Tuning a minibinder against YhbY, one mutation at a time

The target is the ribosome assembly RNA-binding protein YhbY from Oligoflexus: MKKLTSRQIKYLRGQAHHLNPVVIVGQYGVTEAVLREVETTLNFHELIKVQIRCDDQMEMRDMMDRLTDGVKATLVQVIGHKAVLYRPSAEKKIRIPV

The starting binder has 82 residues: MSIEELEDRAAELAEEYADRYDVDVYFAISFPGGDPSSGEVEVVLLRITEDNKLRELSSRRAPIEEALEVAREFIEAYARSQ

Folding the sequences together gives this model.
Amino acid sequence: MKKLTSRQIKYLRGQAHHLNPVVIVGQYGVTEAVLREVETTLNFHELIKVQIRCDDQMEMRDMMDRLTDGVKATLVQVIGHKAVLYRPSAEKKIRIPV
Amino acid sequence: MSIEELEDRAAELAEEYADRYDVDVYFAISFPGGDPSSGEVEVVLLRITEDNKLRELSSRRAPIEEALEVAREFIEAYARSQ
């Protein structure tokens, strides 16, 4: 697994600043259906924002960890109940700096 | 001020410290027990570990109007410790 540098993380945060959540994880949590949706969305966009609708912070953090592990993405940023995920596709659609 | 607004303002603070001090931390702000009527929030400072997990660094329950002051206190203290 290739680790991103601090400069690369900062770049991705800037790119994510104005993104709207494209996936919402609801009351049923991180299901297989949610994982498939996030996987597909990452393949198309490489950098996405996912919202977790959960009032309990510990449960929310567990969901973020399960989601990140399940789709093998980098957790770039957390904004309250939103997680910014990055996973490069074979096409390398987002060009990150060195 | 709504909790979403507080989280956005705290995220701006975290970005400032990431840019100026190379400190990569994040905030979560929520109502204790999910109860918005208490007038308080829990402010949590988090970091992402090398194995891609969230870890709590600090937390405090505070009146909602003090939430951003608590956030600043947390991130300043963490930055000095690095």

The site combines a strand of the target, around L75 to I79, with a helix carrying Q57, R61, M64 and D65. Three binder strands meet this surface, while the binder's first helix reaches the target's G80, H81 and K82. Other basic target residues, including K10 and R13, add polar contacts. All structures and binding effects here are computed, and none has been tested in the lab.

Each variant carries one mutation in the binder and is compared with the parent sequence, meaning the best design so far.

1. What does K to R at position 53 do? Predicted binding is essentially unchanged. On the binder's third strand, lysine rests against the target's D65 and forms a salt bridge with its D69, and arginine does the same. Either long, positive side chain seems to suit this acidic patch. The parent sequence keeps lysine.

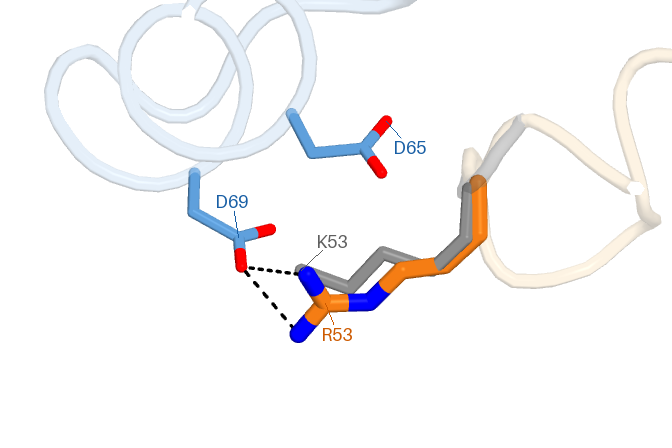
K to R at position 53, with the old side chain in gray, the new one in orange and target residues D65 and D69 in blue. Dashes in these pictures mark polar contacts in a single prediction; a bond that most other predictions lack is treated as absent in the text.

2. Does I to V at position 29 make a difference? The variant scores about level with the parent sequence and is set aside. This first-strand isoleucine only grazes the target's Q57 and H81. With the smaller valine, the backbone hydrogen bonds to that histidine, and other links appear, including a salt bridge from binder E7 to target K82. Extra modeled contacts do not always add up to a gain.

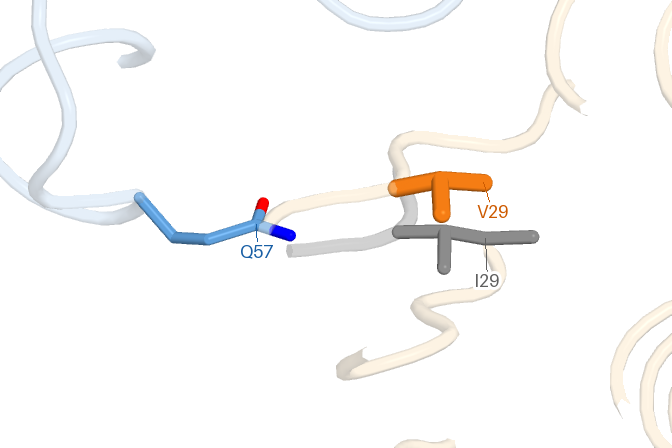
I to V at position 29, beside target Q57.

3. How does D to Q at position 19 fare? It is computed to be neutral, so aspartate stays. The original residue, on the first helix, is only just within reach of the target's K10, and glutamine finds no lasting partner. There appears to be little interaction here to lose by removing the charge.

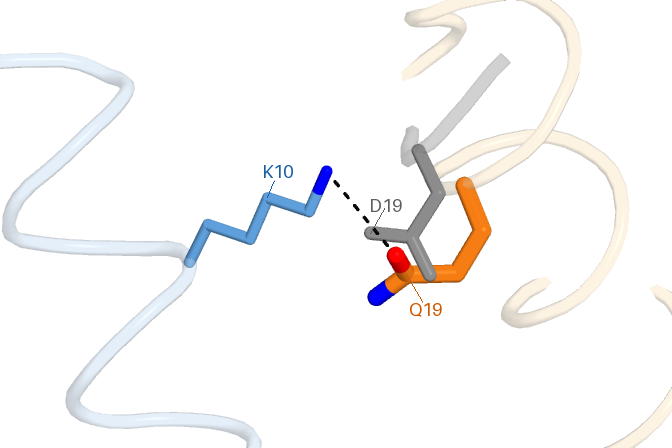
D to Q at position 19, with target K10.

4. What follows from E to N at position 50? There is no clear predicted gain or loss, and glutamate is retained. In this binder loop, a backbone hydrogen bond to the target's K3 fades to a marginal contact with the shorter, uncharged asparagine. That bond seems to count for little in the starting design.

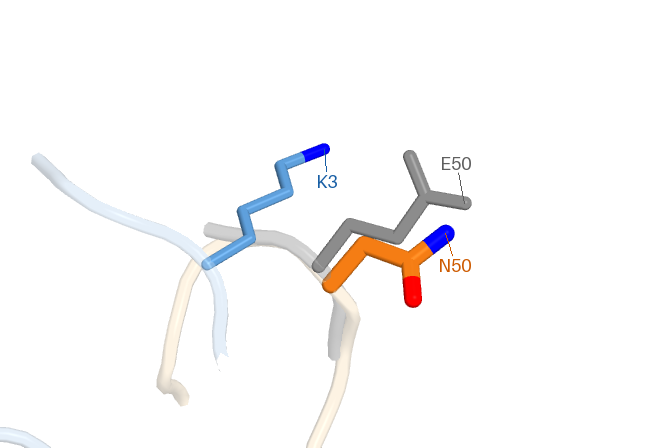
E to N at position 50, with target K3.

5. What about A to Y at position 28? Predicted binding stays about the same, and the mutation is dropped. Alanine on the first strand hardly reaches the target's Q57 and M60, whereas tyrosine lies against both and against H81, to which it also hydrogen bonds. Meanwhile, binder S30 loses its hold on target Q57, so the new contacts may simply offset the old.

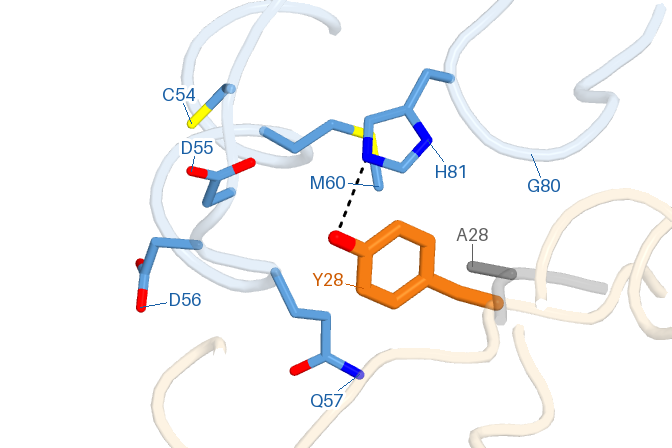
A to Y at position 28, among target residues including Q57, M60 and H81.

6. Does F to H at position 27 shift the prediction? The two versions score about alike, and phenylalanine remains. It sits on the first strand and only brushes the target's V78 and G80, while histidine keeps a faint contact with the latter. With so little of the ring engaged by the target, a smaller, more polar one appears tolerable.

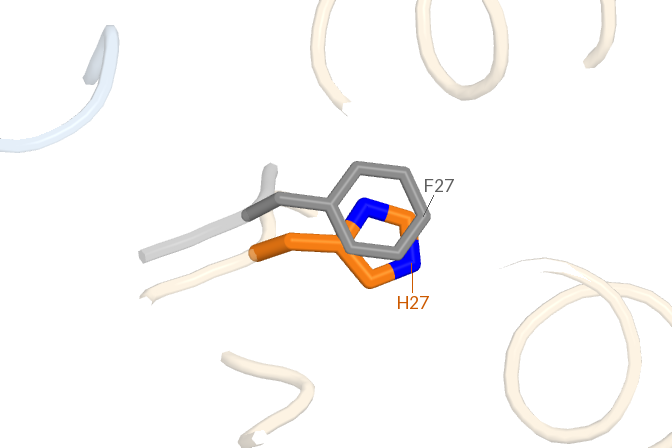
F to H at position 27, with no target residue close enough to be drawn.

7. What happens with L to E at position 46? The variant scores below the parent sequence and is discarded. Leucine on the second strand leans against the target's R61. Glutamate could in principle pair with that arginine, but the modeled complex is too uncertain for its contacts to be read. Lost nonpolar packing is one possible cause.

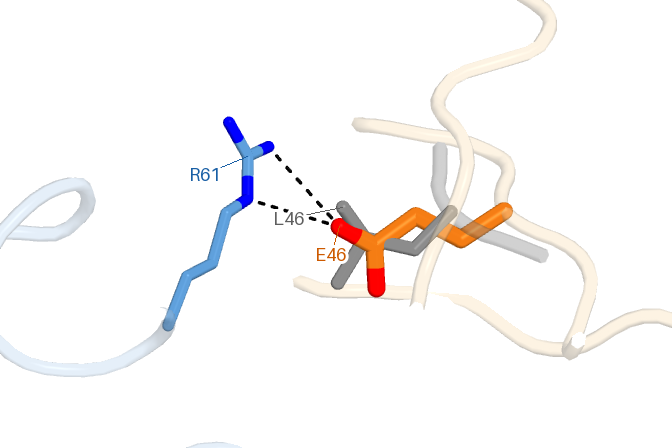
L to E at position 46, with target R61.

8. How does L to F at position 54 turn out? Predicted binding is reduced, so leucine stays. From the third strand it nestles among the target's R61, M64, L75 and V78, and its backbone hydrogen bonds to target D65. The phenylalanine variant cannot be placed reliably on the target. A rigid ring may fit this largely nonpolar recess poorly, though that is only an inference.

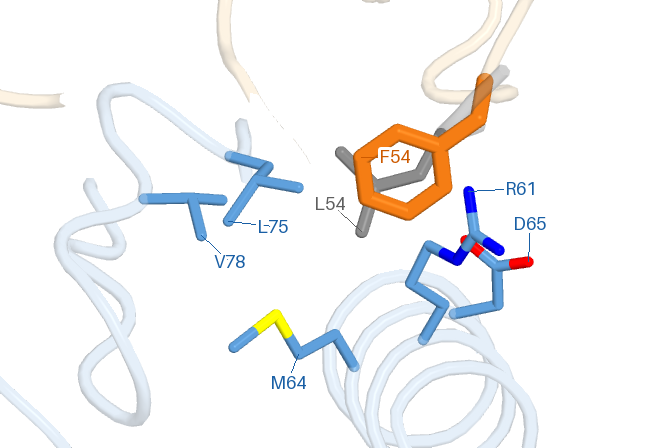
L to F at position 54, with target R61, M64, D65, L75 and V78.

9. What comes of A to E at position 18? Predicted binding holds steady, and the parent sequence stands. Alanine on the first helix makes a backbone hydrogen bond to the target's K10, while glutamate instead forms a salt bridge with target R13. Swapping one polar link for another looks like an even trade.

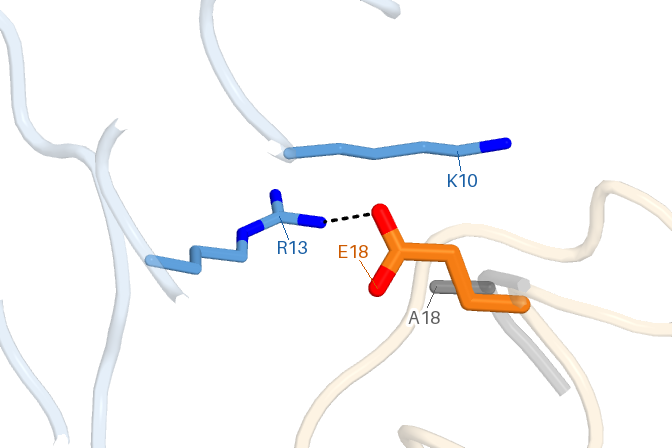
A to E at position 18, with target K10 and R13.

10. Does E to D at position 4 matter? The mutation is computed to be about neutral and is not adopted. Glutamate, early in the first helix, forms a salt bridge with the target's K82, which the shorter aspartate scarcely reaches. A backbone hydrogen bond appears between binder F27 and target G80, so the bridge may be either dispensable or compensated for.

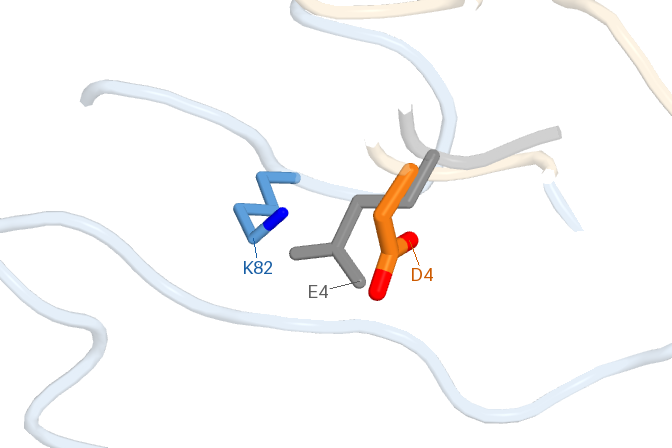
E to D at position 4, with target K82.

11. What does S to F at position 30 bring? A large predicted gain makes this variant the new parent sequence. Serine on the first strand touches only the target's Q57, with a hydrogen bond. Phenylalanine gives up that bond but lies against target D55, D56, Q57, M60 and H81, probably filling space that serine leaves open. Elsewhere, binder F27 gains a backbone bond to target G80, binder A28 settles against the same glycine, and binder E50 pairs with target K3, while binder Y26 loses its bond to the backbone of target V76. The F27 bond also appears in two neutral variants, which points to the new ring's packing as the likelier cause.

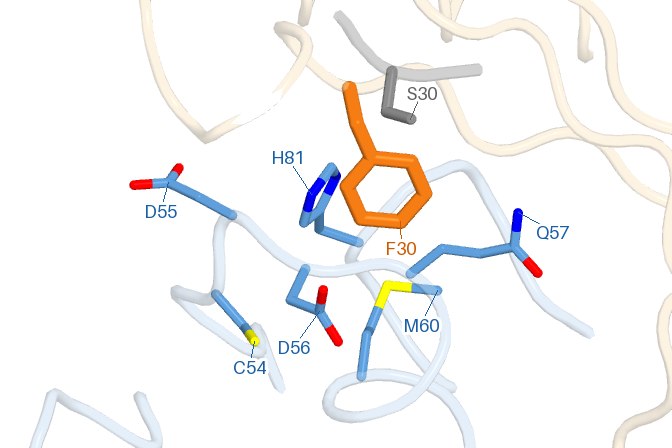
S to F at position 30, with target C54, D55, D56, Q57, M60 and H81.

12. What is the effect of Y to A at position 26? It is computed to be unfavorable, and tyrosine is kept. This first-strand residue hydrogen bonds to the target's R13 and spreads across target R13, Q77 and V78. Alanine reaches only the valine, so the missing ring surface and hydroxyl plausibly explain the loss. The salt bridge from binder E50 to target K3 also gives way to a backbone hydrogen bond.

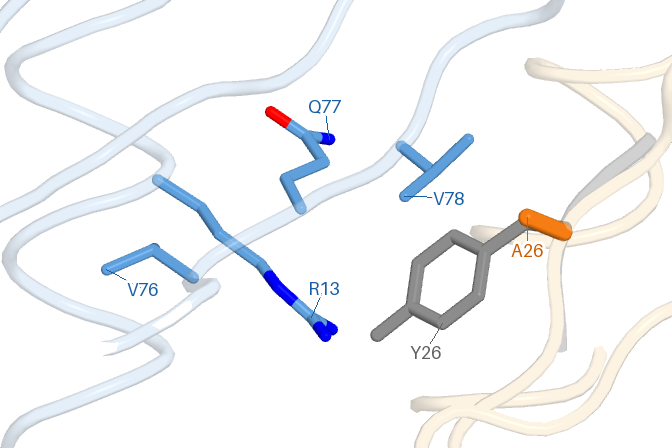
Y to A at position 26, with target R13, V76, Q77 and V78.

13. Where does E to F at position 15 land? It scores below the parent sequence and goes no further. Glutamate on the first helix makes only glancing contact with the target's H17, whereas phenylalanine rests on target Q77 and I79. That looks like added packing, so the contacts do not explain the result.

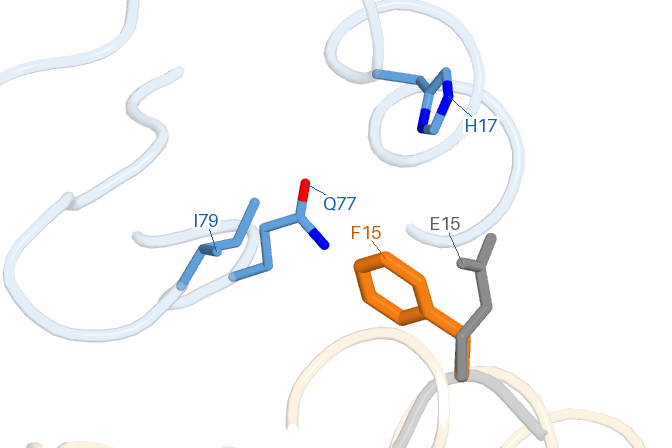
E to F at position 15, with target H17, Q77 and I79.

14. How does the design respond to N to Y at position 52? Predicted binding is sharply reduced, and asparagine stays. From the third strand it hydrogen bonds to the target backbone at A73 and L75 and sits against target T74 and L75. Tyrosine keeps the threonine contact but bonds to the backbone of target L4 instead, and binder L54 loses its bond to target D65. A compact amide seems to match this stretch of backbone in a way the long phenol cannot.

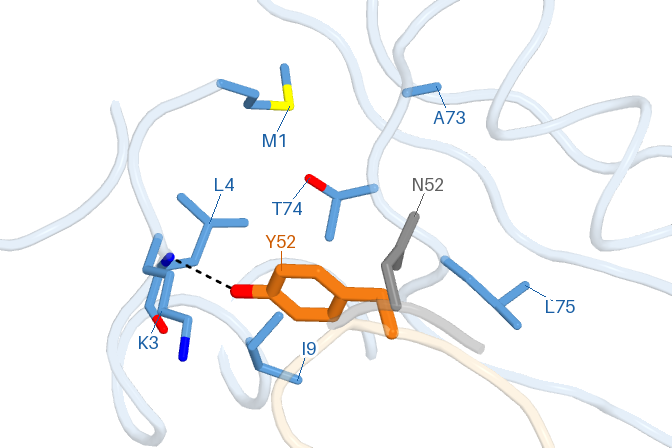
N to Y at position 52, with target residues including L4, A73, T74 and L75.

15. What does E to R at position 66 change? Predicted binding is improved, and the mutation joins F30 in the parent sequence. Neither residue at this binder loop position makes a persistent contact with the target, so the interface offers no direct explanation. The charge reversal might act through longer-range electrostatics or through the binder's own fold.

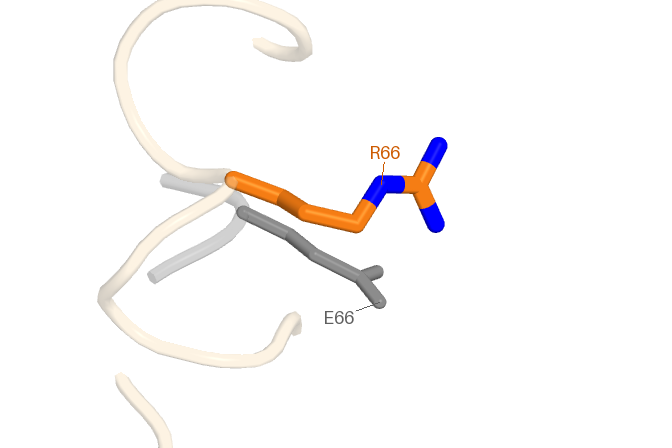
E to R at position 66, with no target residue near enough to be shown.

16. How does Y to H at position 26 compare? The result is a predicted loss, leaving tyrosine in place. Histidine preserves the hydrogen bond to the target's R13 and the contacts with its Q77 and V78, even adding a bond to the valine's backbone, but no longer lies against the arginine. Other contacts shift too, with binder F30 parting from target H81. Both alanine and histidine give up the packing against target R13, which suggests that a hydrogen bond alone is not enough.

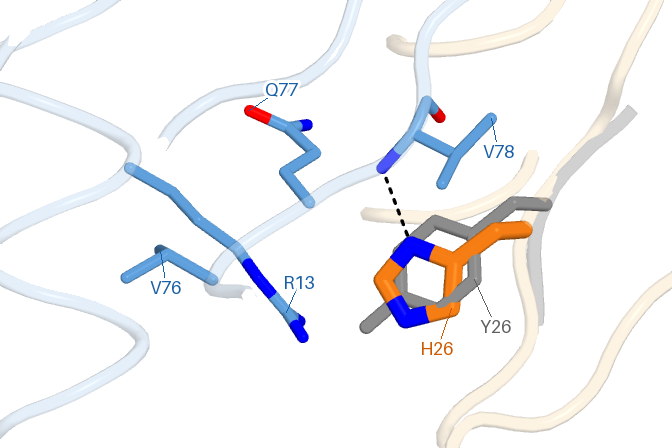
Y to H at position 26, with target R13, V76, Q77 and V78.

17. What about E to R at position 15? This variant scores below the parent sequence and is not kept. Glutamate's slight contact with the target's H17 disappears, arginine finds no stable partner, and binder E50 loses its salt bridge to target K3. Since phenylalanine is also unfavorable here, the negative charge may be useful, although no direct contact demonstrates it.

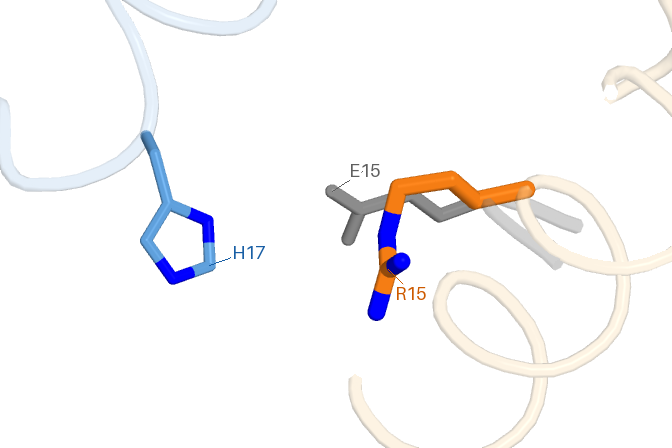
E to R at position 15, with target H17.

18. What results from L to W at position 46? The predicted loss is large, so leucine remains. Tryptophan lies against the target's Q57 in place of R61. Binder L54 also loses its contact with that arginine and its bond to target D65, while binder N52 picks up target T68. The bulky ring appears to disturb the neighboring strand's fit. Taken with the glutamate variant, this suggests a preference for a medium-sized nonpolar side chain.

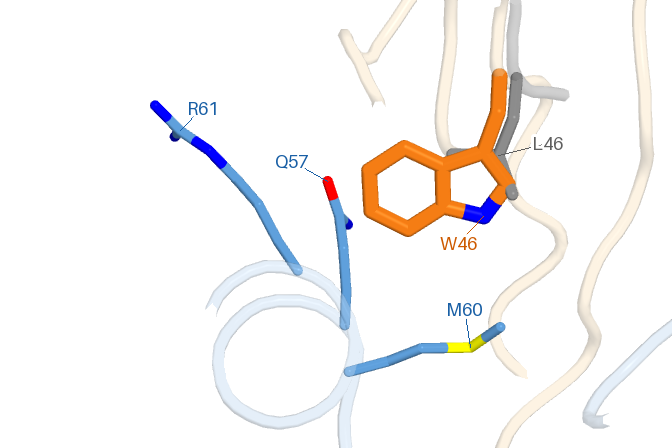
L to W at position 46, with target Q57, M60 and R61.

19. How does F to W at position 27 play out? It is computed to be strongly unfavorable and is rejected. The backbone hydrogen bond to the target's G80 survives, but binder E4, A28 and F30 lose contacts with target K82, G80 and D55, respectively. Binder A11 and E15 gain contacts with target I79 and H17. Histidine is tolerated here in the starting design, so tryptophan's extra bulk may be shifting how the binder sits.

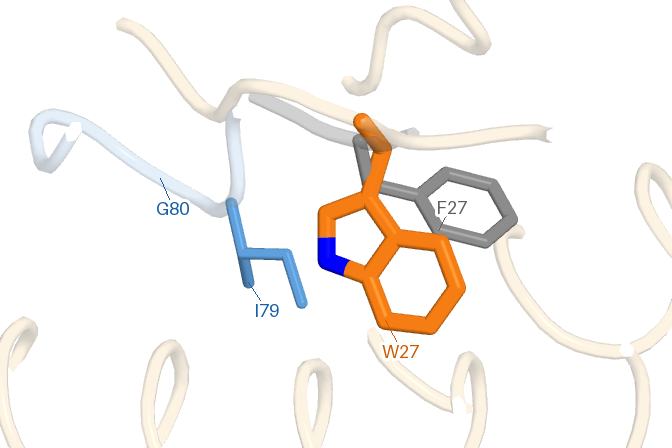
F to W at position 27, with target I79 and G80.

The best design combines S to F at position 30 with E to R at position 66. It scores far above the starting binder, and its interface is modeled with confidence.

Its sequence is: MSIEELEDRAAELAEEYADRYDVDVYFAIFFPGGDPSSGEVEVVLLRITEDNKLRELSSRRAPIERALEVAREFIEAYARSQ

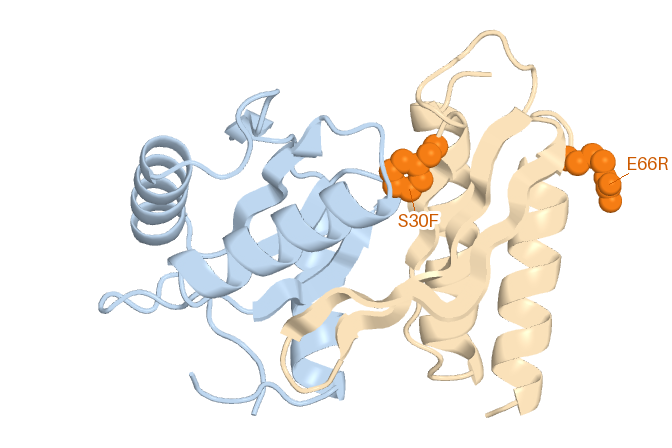
The final complex, with the target in pale blue, the binder in pale orange and the mutated side chains F30 and R66 as orange spheres.

So what does YhbY want from a binder? The predictions favor closely fitted side chains along the binder's strands. Phenylalanine at position 30 brings the largest gain, covering the target patch formed by D55 to Q57, M60 and H81. Tyrosine is preferred at position 26, where it both lies against and hydrogen bonds to target R13. Leucines at positions 46 and 54 suit the surface around target R61 and M64, and asparagine at position 52 supplies a small polar group for the target backbone at A73 and L75. The predictions also favor glutamate at position 15 and arginine at position 66, for reasons the contacts leave unclear.

The main thing to avoid is extra bulk where the fit already seems close: tryptophan at position 27 or 46 and tyrosine at position 52 give the largest predicted losses. Shrinking the binder's Y26 is also disfavored, as are glutamate at position 46 and phenylalanine at position 54, though the structures of those last two are uncertain. The polar substitutions tried at binder positions 4, 18, 19, 50 and 53 leave predicted binding about where it is.